Side-chain substitutions in a minibinder against an ASCH domain

How does a small helical protein hold onto a surface where tryptophan, proline and other nonpolar side chains lie among acidic ones? Covering nonpolar groups is generally favorable, but taking water away from a charge is costly unless a polar partner replaces it. That is the problem posed by this site on an ASCH domain-containing protein from Actinomycetes.

The target sequence is: MPRLMSVSLTEAAVVARTKTVTRRMGWLNLKDGDRLTLCRKVMGRKKGEPLVRIVDVEIVSVRREPLWLITPPEVAREGFPDWSPATFIEFFCASHKGCLPDSLVTRIEWRYIETDRQDNAQ

The starting minibinder, 67 residues long, is: QPLSPLELNKRLLKWREKRAKDPKAMRKVFKKYKKSGSVKTYKDHLKMTKDPIEQLREALKKLEAAQ

Predicted starting complex, target first:
């Protein structure tokens, strides 16, 4: 079973397939070729709120790197095409207790796996 | 706390410049980066620090010109 990853803040970019990288504090054992299911929200759902699976992805690159190495094209690929790196870094650090601009993060890059829902015999 | 993009760039640039001038902090961070595989040598660490500072300065110039 693919692991589940929340992308609630960038769901629109995932639906549009424009988000191709994400930075997280953890996910240290993720490897190239692994699969993830991107979800609206994995944890913290209200009672009766279903798990919404958006799309599967295959990991094409995983590395640990300093947060501040993020560049403007990478910010766009994170799903924030109108943000500067400074805006992204401030947001990221505000969202992760103890994170500083020179903290190591896990940079995860993926390609989308499209499932054919036509149910055609192949 | 909504700071403008200009203010955020100025704060980040100042933070990076202060960090880059602190040999103790740079050495401490280098050890973490080397252990994680993010950098192999201290020379590469210095370069990796310098290049993002240059990019922030250019971004700051663009934001100031857009005012």
């Amino acid at each position: 079973m693919p692991r589940l990853m929340s992308v609630s803040l960038t769901e629109a970019a995932v639906v549009a397939r424009t988000k191709t990288v994400t930075r997280r504090m953890g996910w240290l054992n993720l490897k190239d070729g692994d699969r993830l299911t991107l979800c609206r929200k994995v944890m913290g759902r209200k009672k009766g709120e279903p798990l919404v699976r958006i799309v599967d992805v295959e990991i094409v690159s995983v590395r640990r790197e300093p947060l501040w190495l993020i560049t403007p094209p990478e910010v766009a690929r994170e799903g924030f095409p109108d943000w500067s790196p400074a805006t992204f870094i401030e947001f990221f650090c505000a969202s992760h207790k103890g994170c500083l601009p020179d903290s190591l993060v896990t940079r995860i890059e993926w390609r989308y796996i499209e499932t054919d829902r036509q149910d055609n015999a192949q | 706390q909504p700071l403008s993009p200009l203010e955020l760039n100025k704060r980040l640039l100042k933070w990076r410049e202060k960090r880059a001038k602190d040999p103790k902090a740079m050495r401490k961070v280098f050890k973490k980066y080397k252990k994680s595989g993010s950098v192999k040598t201290y020379k590469d660490h210095l370069k990796m620090t310098k290049d993002p500072i240059e990019q922030l300065r250019e971004a700051l110039k663009k934001l100031e010109a857009a005012q």

All structures and binding effects here are predicted by computation, and none is measured. Each mutant is made from the baseline, the best design so far, and compared with it.

Problem. Binder L8, in helix 1, rests against target T87 and E90. In what direction, if any, would L to M at position 8 move predicted binding?

Solution. Downward, so the baseline keeps leucine. The mutant cannot be placed reliably on the target, which leaves the cause open.

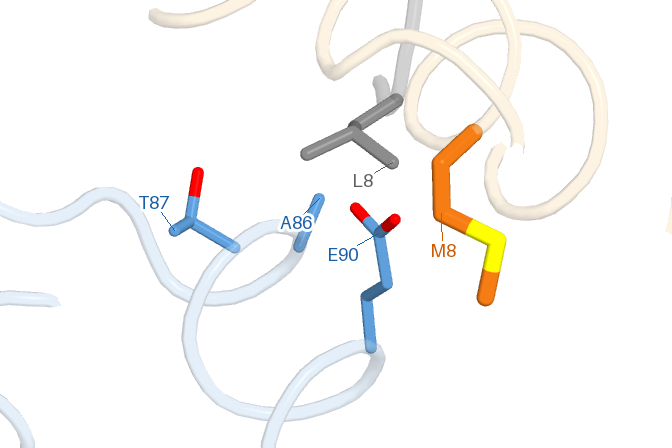
L to M at position 8, with the old side chain gray, the new one orange, and target A86, T87 and E90 blue. Here and below, any dashes link polar atoms that lie close in one sampled model; the text follows the consensus of the predictions, so the two can differ.

Problem. Binder A59, in helix 3, has no consistent contact with the target. Does A to E at position 59 reduce the binder's hold?

Solution. No, the predicted hold becomes firmer, and this mutant is the new baseline. E59 meets target S84, while binder Q55 gains contact with target T71. The longer side chain probably spans a gap that alanine cannot.

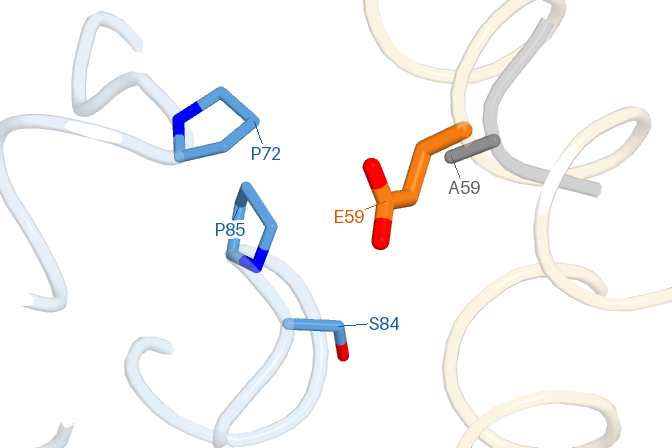
A to E at position 59, with target P72, S84 and P85.

Problem. Binder E59 now lies against target S84. Would the mutant with E to D at position 59 be preferred over the baseline?

Solution. No, the baseline is predicted to bind far better. D59 makes no lasting contact, and binder Q55 loses target T71. Aspartate keeps the charge but is one methylene shorter, suggesting that reach matters here.

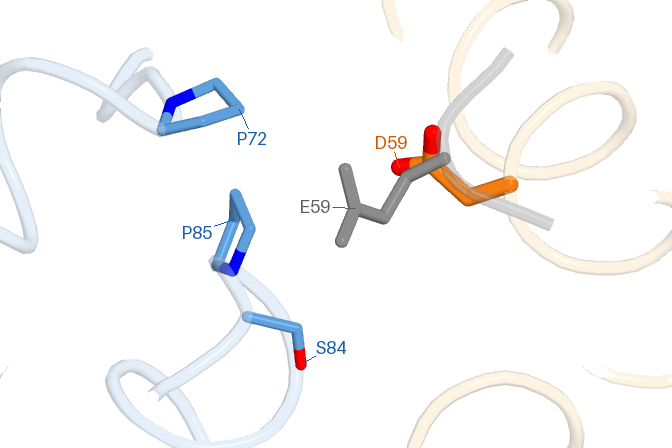
E to D at position 59, with target P72, S84 and P85.

Problem. Return to binder L8, beside target T87 and E90. If L to A at position 8 were the only difference from the baseline, would binding remain the same?

Solution. No, predicted binding increases greatly, and alanine is carried forward. A8 sits against target A86 and T87. Binder P2 now reaches target W83, and binder L3 touches target E90 and makes a backbone hydrogen bond to T87. Binder S38, M48 and Q55 lose their respective contacts with target R64, P66 and T71. The small methyl group plausibly lets the binder shift and bring its N-terminal loop onto the surface.

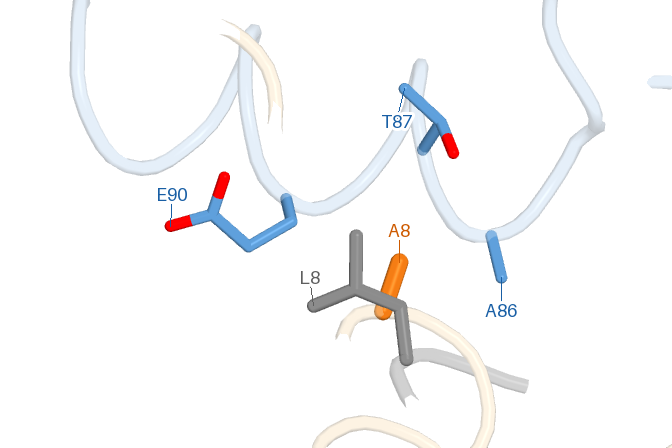
L to A at position 8, with target A86, T87 and E90.

Problem. Binder S38, in a loop, now touches target P66. Which way, if at all, would S to I at position 38 move predicted binding?

Solution. Upward, and isoleucine joins the baseline. I38 keeps the same partner, although binder S36 loses target L104. A branched hydrocarbon probably suits the nonpolar proline ring better than a hydroxyl does.

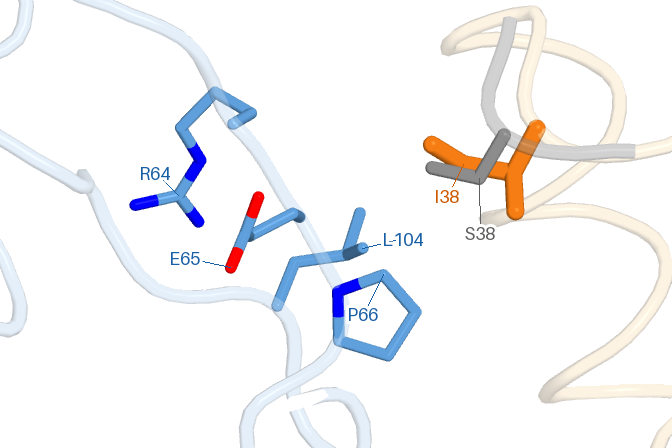
S to I at position 38, with target R64, E65, P66 and L104.

Problem. Binder L3, in the N-terminal loop, leans on target E90 and makes a backbone hydrogen bond to T87. May I ask whether L to N at position 3 reduces the hold?

Solution. Yes, the predicted hold is greatly reduced, so leucine stays. N3 keeps those contacts and adds a hydrogen bond to target E90, while binder P5 loses target S84. These changes do not readily explain so large a drop.

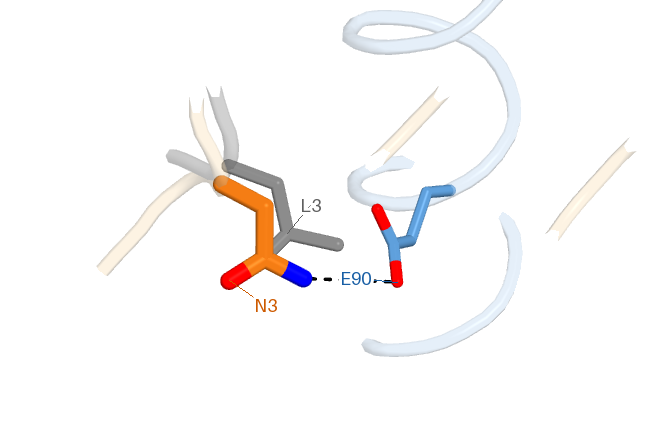
L to N at position 3, with target E90.

Problem. Binder N9, in helix 1, only grazes target A86. Would N to F at position 9 be preferred for engaging the target?

Solution. No, neither is predicted to bind better, and the baseline stands. F9 also just brushes A86, so its ring probably adds little. Elsewhere, binder W15 and T49 gain contact with target W68, binder M48 and the hydrogen bond from Y33 leave that tryptophan, and binder P5 loses target S84.

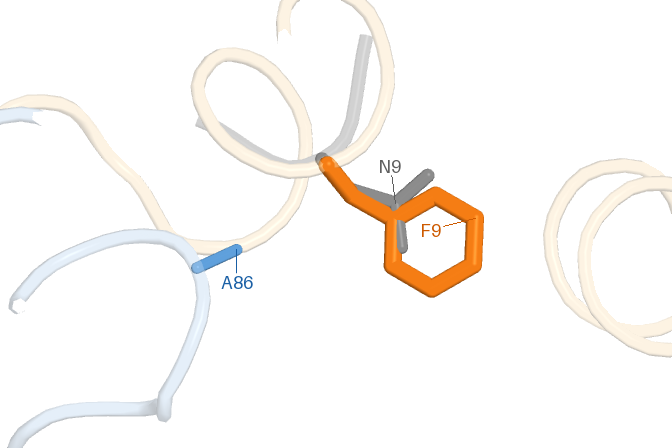
N to F at position 9, with target A86.

Problem. Binder A8 fits against target A86 and T87. With A to V at position 8 as the only difference, would binding remain the same?

Solution. No, it is predicted to decrease, and alanine stays. V8 touches only A86, binder L3 loses its backbone hydrogen bond to target T87, and binder P5 leaves target S84. The extra bulk may push the neighboring loop away.

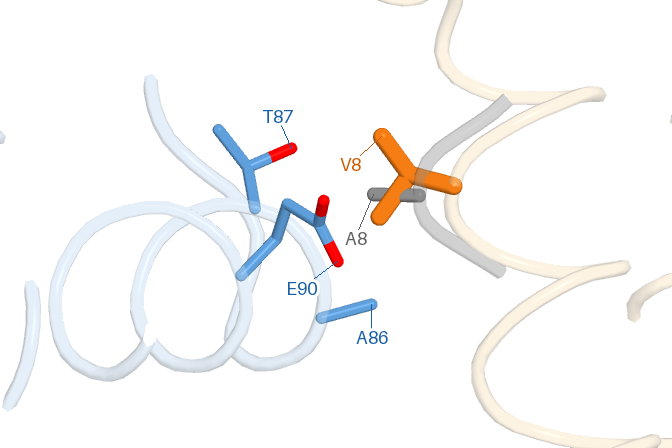
A to V at position 8, with target A86, T87 and E90.

Problem. Binder W15, in helix 1, lies on target P101 and D102. In what direction, if any, would W to H at position 15 move predicted binding?

Solution. Upward, making this mutant the baseline. H15 contacts target L100 and P101, and binder L12 gains a backbone hydrogen bond to target E90. A smaller, more polar ring may let the helix settle better beside this loop.

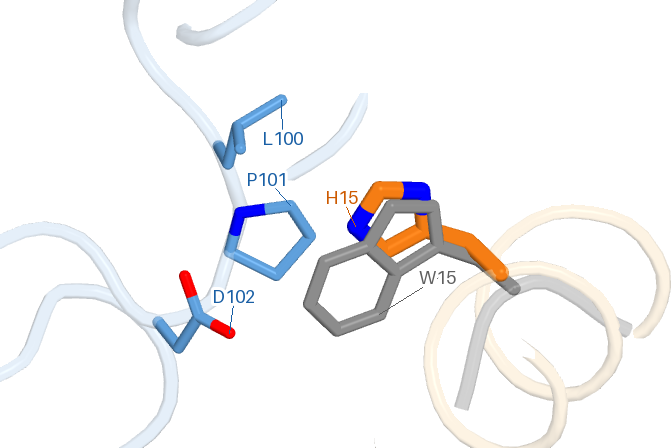
W to H at position 15, with target L100, P101 and D102.

Problem. Binder M48, in helix 3, rests on target W68. Does M to S at position 48 loosen the hold?

Solution. No, the predicted hold is about the same, and the baseline keeps methionine. S48 scarcely reaches W68. Perhaps other binder residues cover that ring well enough without it.

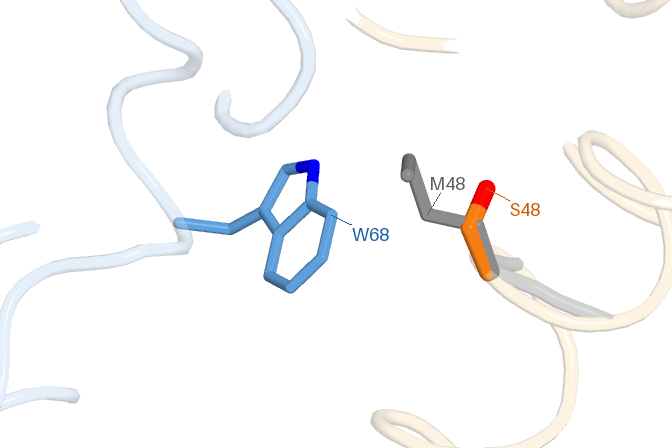
M to S at position 48, with target W68.

Problem. Binder L12, in helix 1, nestles among target A86, I89 and P101, with a backbone hydrogen bond to E90. Would L to R at position 12 be preferred over the baseline?

Solution. No, the baseline is predicted to bind far better. No dependable bound arrangement emerges for the mutant. A likely reason is the cost of placing a long, charged side chain in a nonpolar patch.

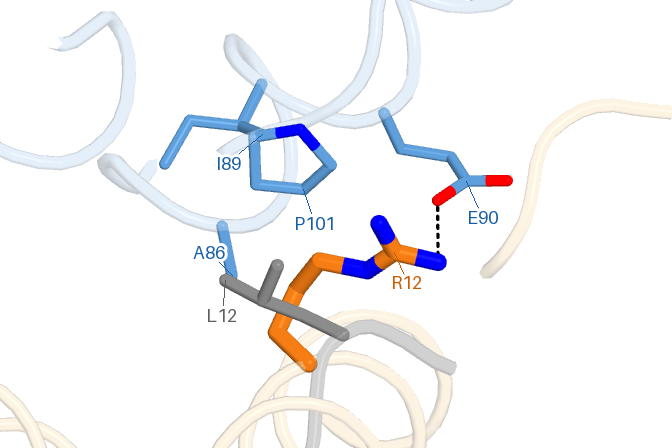
L to R at position 12, with target A86, I89, E90 and P101.

Problem. Consider binder A8 again, against target A86 and T87. If A to K at position 8 were the only substitution, would binding remain the same?

Solution. No, predicted binding falls steeply, and alanine is retained. The mutant's placement is uncertain, but lysine probably needs more room than this spot offers.

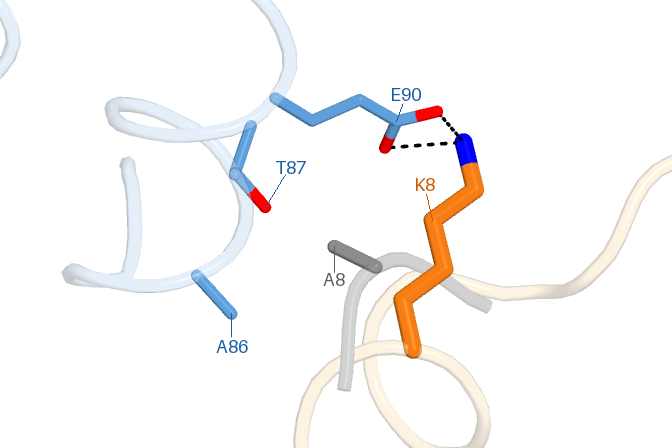
A to K at position 8, with target A86, T87 and E90.

Problem. Binder P2, in the N-terminal loop, sits against target W83. Which way, if at all, would P to T at position 2 move predicted binding?

Solution. Downward, so proline stays. T2 still touches W83, but binder P5 loses target S84, and binder L12 loses its backbone hydrogen bond to target E90. Proline's rigidity may help position the start of the chain.

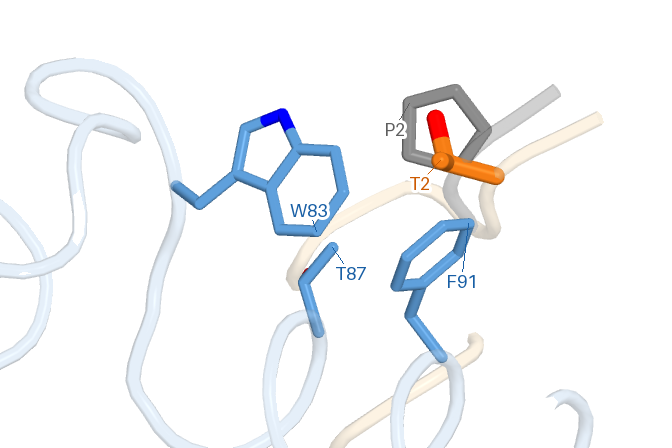
P to T at position 2, with target W83, T87 and F91.

Problem. Binder L3 contacts target E90 and makes a backbone hydrogen bond to T87. Does L to S at position 3 reduce the hold?

Solution. No, the predicted hold is essentially unaffected, and the baseline is unchanged. S3 keeps the bond to T87 and trades packing against E90 for a hydrogen bond, while binder L12 loses its backbone bond to E90. Gains and losses may roughly cancel.

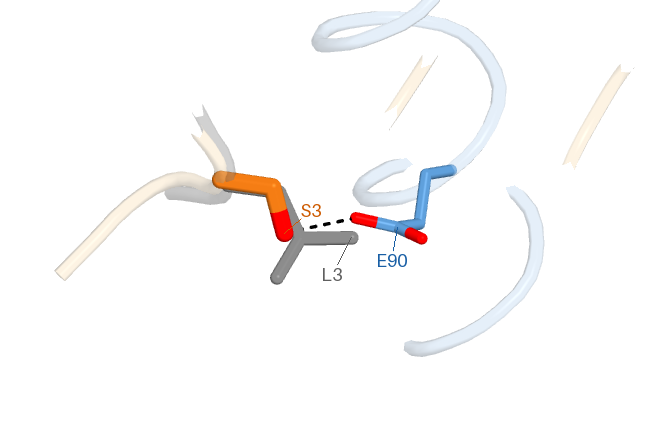
L to S at position 3, with target E90.

Problem. Binder S4, in the same loop, only skims target T87. Would the mutant with S to N at position 4 be preferred?

Solution. No, neither has a predicted advantage, so serine remains. N4 is equally peripheral, which may explain the tolerance. Binder L12 loses its backbone bond to target E90 without evident cost.

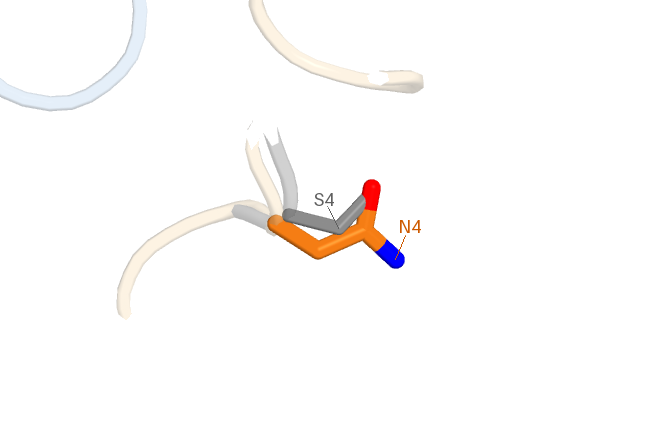
S to N at position 4, with no target residue close enough to be drawn.

Problem. Binder R11, in helix 1, lies against target E90. If R to E at position 11 were the only difference, would binding remain the same?

Solution. No, predicted binding drops sharply, and arginine is kept. The mutant has no trustworthy modelled position. Reversing the charge probably turns attraction to E90 into repulsion.

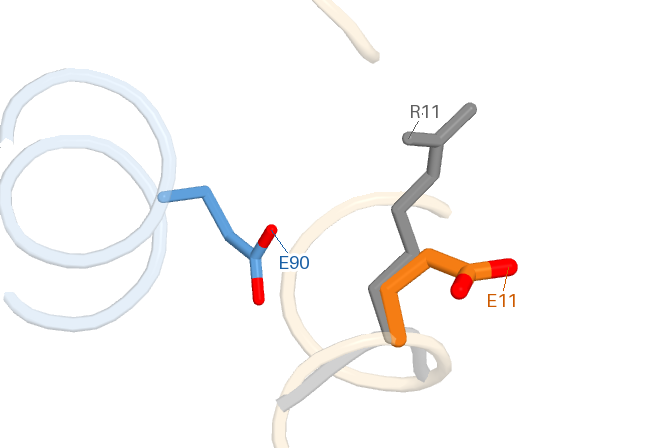
R to E at position 11, laid onto the baseline's pose, with target E90.

Problem. Binder A8 still meets target A86 and T87. In what direction, if any, would A to Y at position 8 move predicted binding?

Solution. Far downward, so alanine stays. The mutant's contacts cannot be assigned with confidence. Crowding is the likely cause, consistent with the other larger side chains tried here.

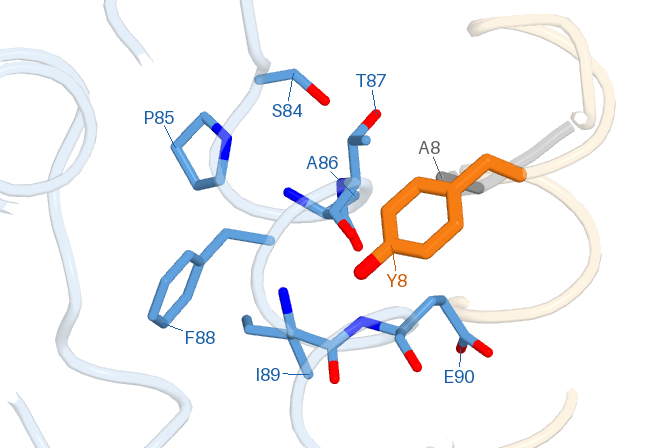
A to Y at position 8, laid onto the baseline's pose, with target residues S84 through E90.

Problem. Take binder L3, with its contact to target E90 and backbone bond to T87. Does L to Q at position 3 weaken the hold?

Solution. Yes, the predicted hold is reduced, and leucine remains. Q3 hardly reaches either residue, binder P5 loses target S84, and binder L12 loses its bond to target E90. Since serine is tolerated, polarity alone is an unlikely explanation. The amide side chains may fit this loop poorly.

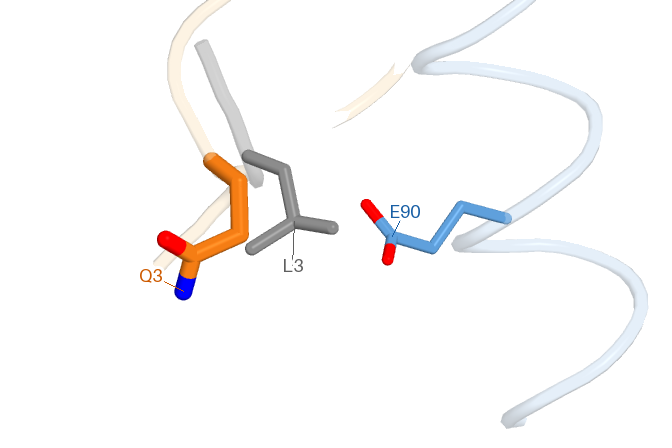
L to Q at position 3, with target E90.

Problem. Binder P2 rests on target W83. Would P to R at position 2 be preferred for engaging the target?

Solution. No, the baseline is predicted to bind better and is kept. R2 reaches target T87 as well as W83, yet binder P5 and L12 lose the same contacts as with threonine. This again suggests that proline helps shape the loop.

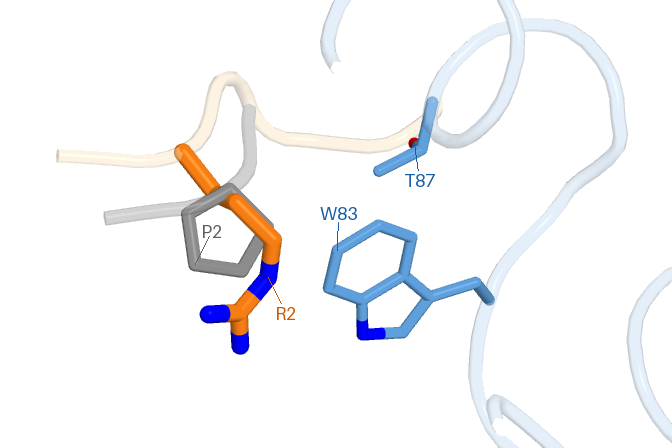
P to R at position 2, with target W83 and T87.

The best design overall carries L to A at position 8, W to H at position 15, S to I at position 38 and A to E at position 59. It is predicted to bind far better than the start, with a confidently modelled interface.

Its sequence is: QPLSPLEANKRLLKHREKRAKDPKAMRKVFKKYKKSGIVKTYKDHLKMTKDPIEQLREELKKLEAAQ

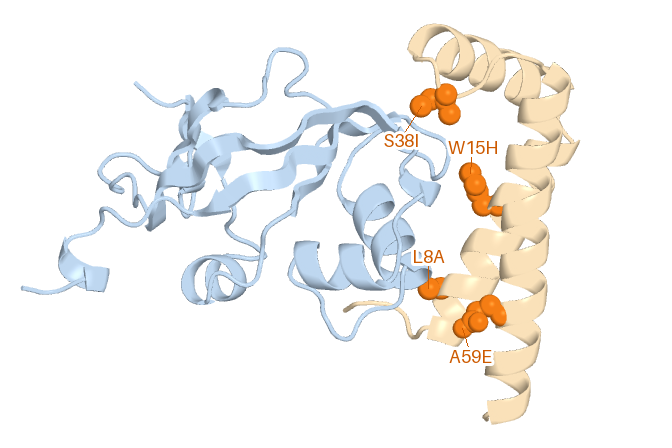
The whole final complex, with the target pale blue, the binder pale orange, and side chains that differ from the start as orange spheres.

What, then, does this target want? Along binder helix 1, the predictions favor a small alanine at position 8 against target A86 and T87, a positive arginine at 11 beside target E90, a nonpolar leucine at 12 among target A86, I89 and P101, and histidine over tryptophan at 15. In the binder's loops they favor proline at 2, leucine or serine at 3, and nonpolar isoleucine at 38. Glutamate is favored at 59, although its contact with target S84 is absent from the final model.

Binder R16, Y33 and P52 also meet target W68, and binder R19 forms a salt bridge with target D102, but no substitution tests their importance. Binder positions 4, 9 and 48 tolerate the substitutions tried. The predictions argue against bulk at 8, a negative charge at 11, arginine at 12, amide side chains at 3, threonine or arginine at 2, and a shorter side chain at 59.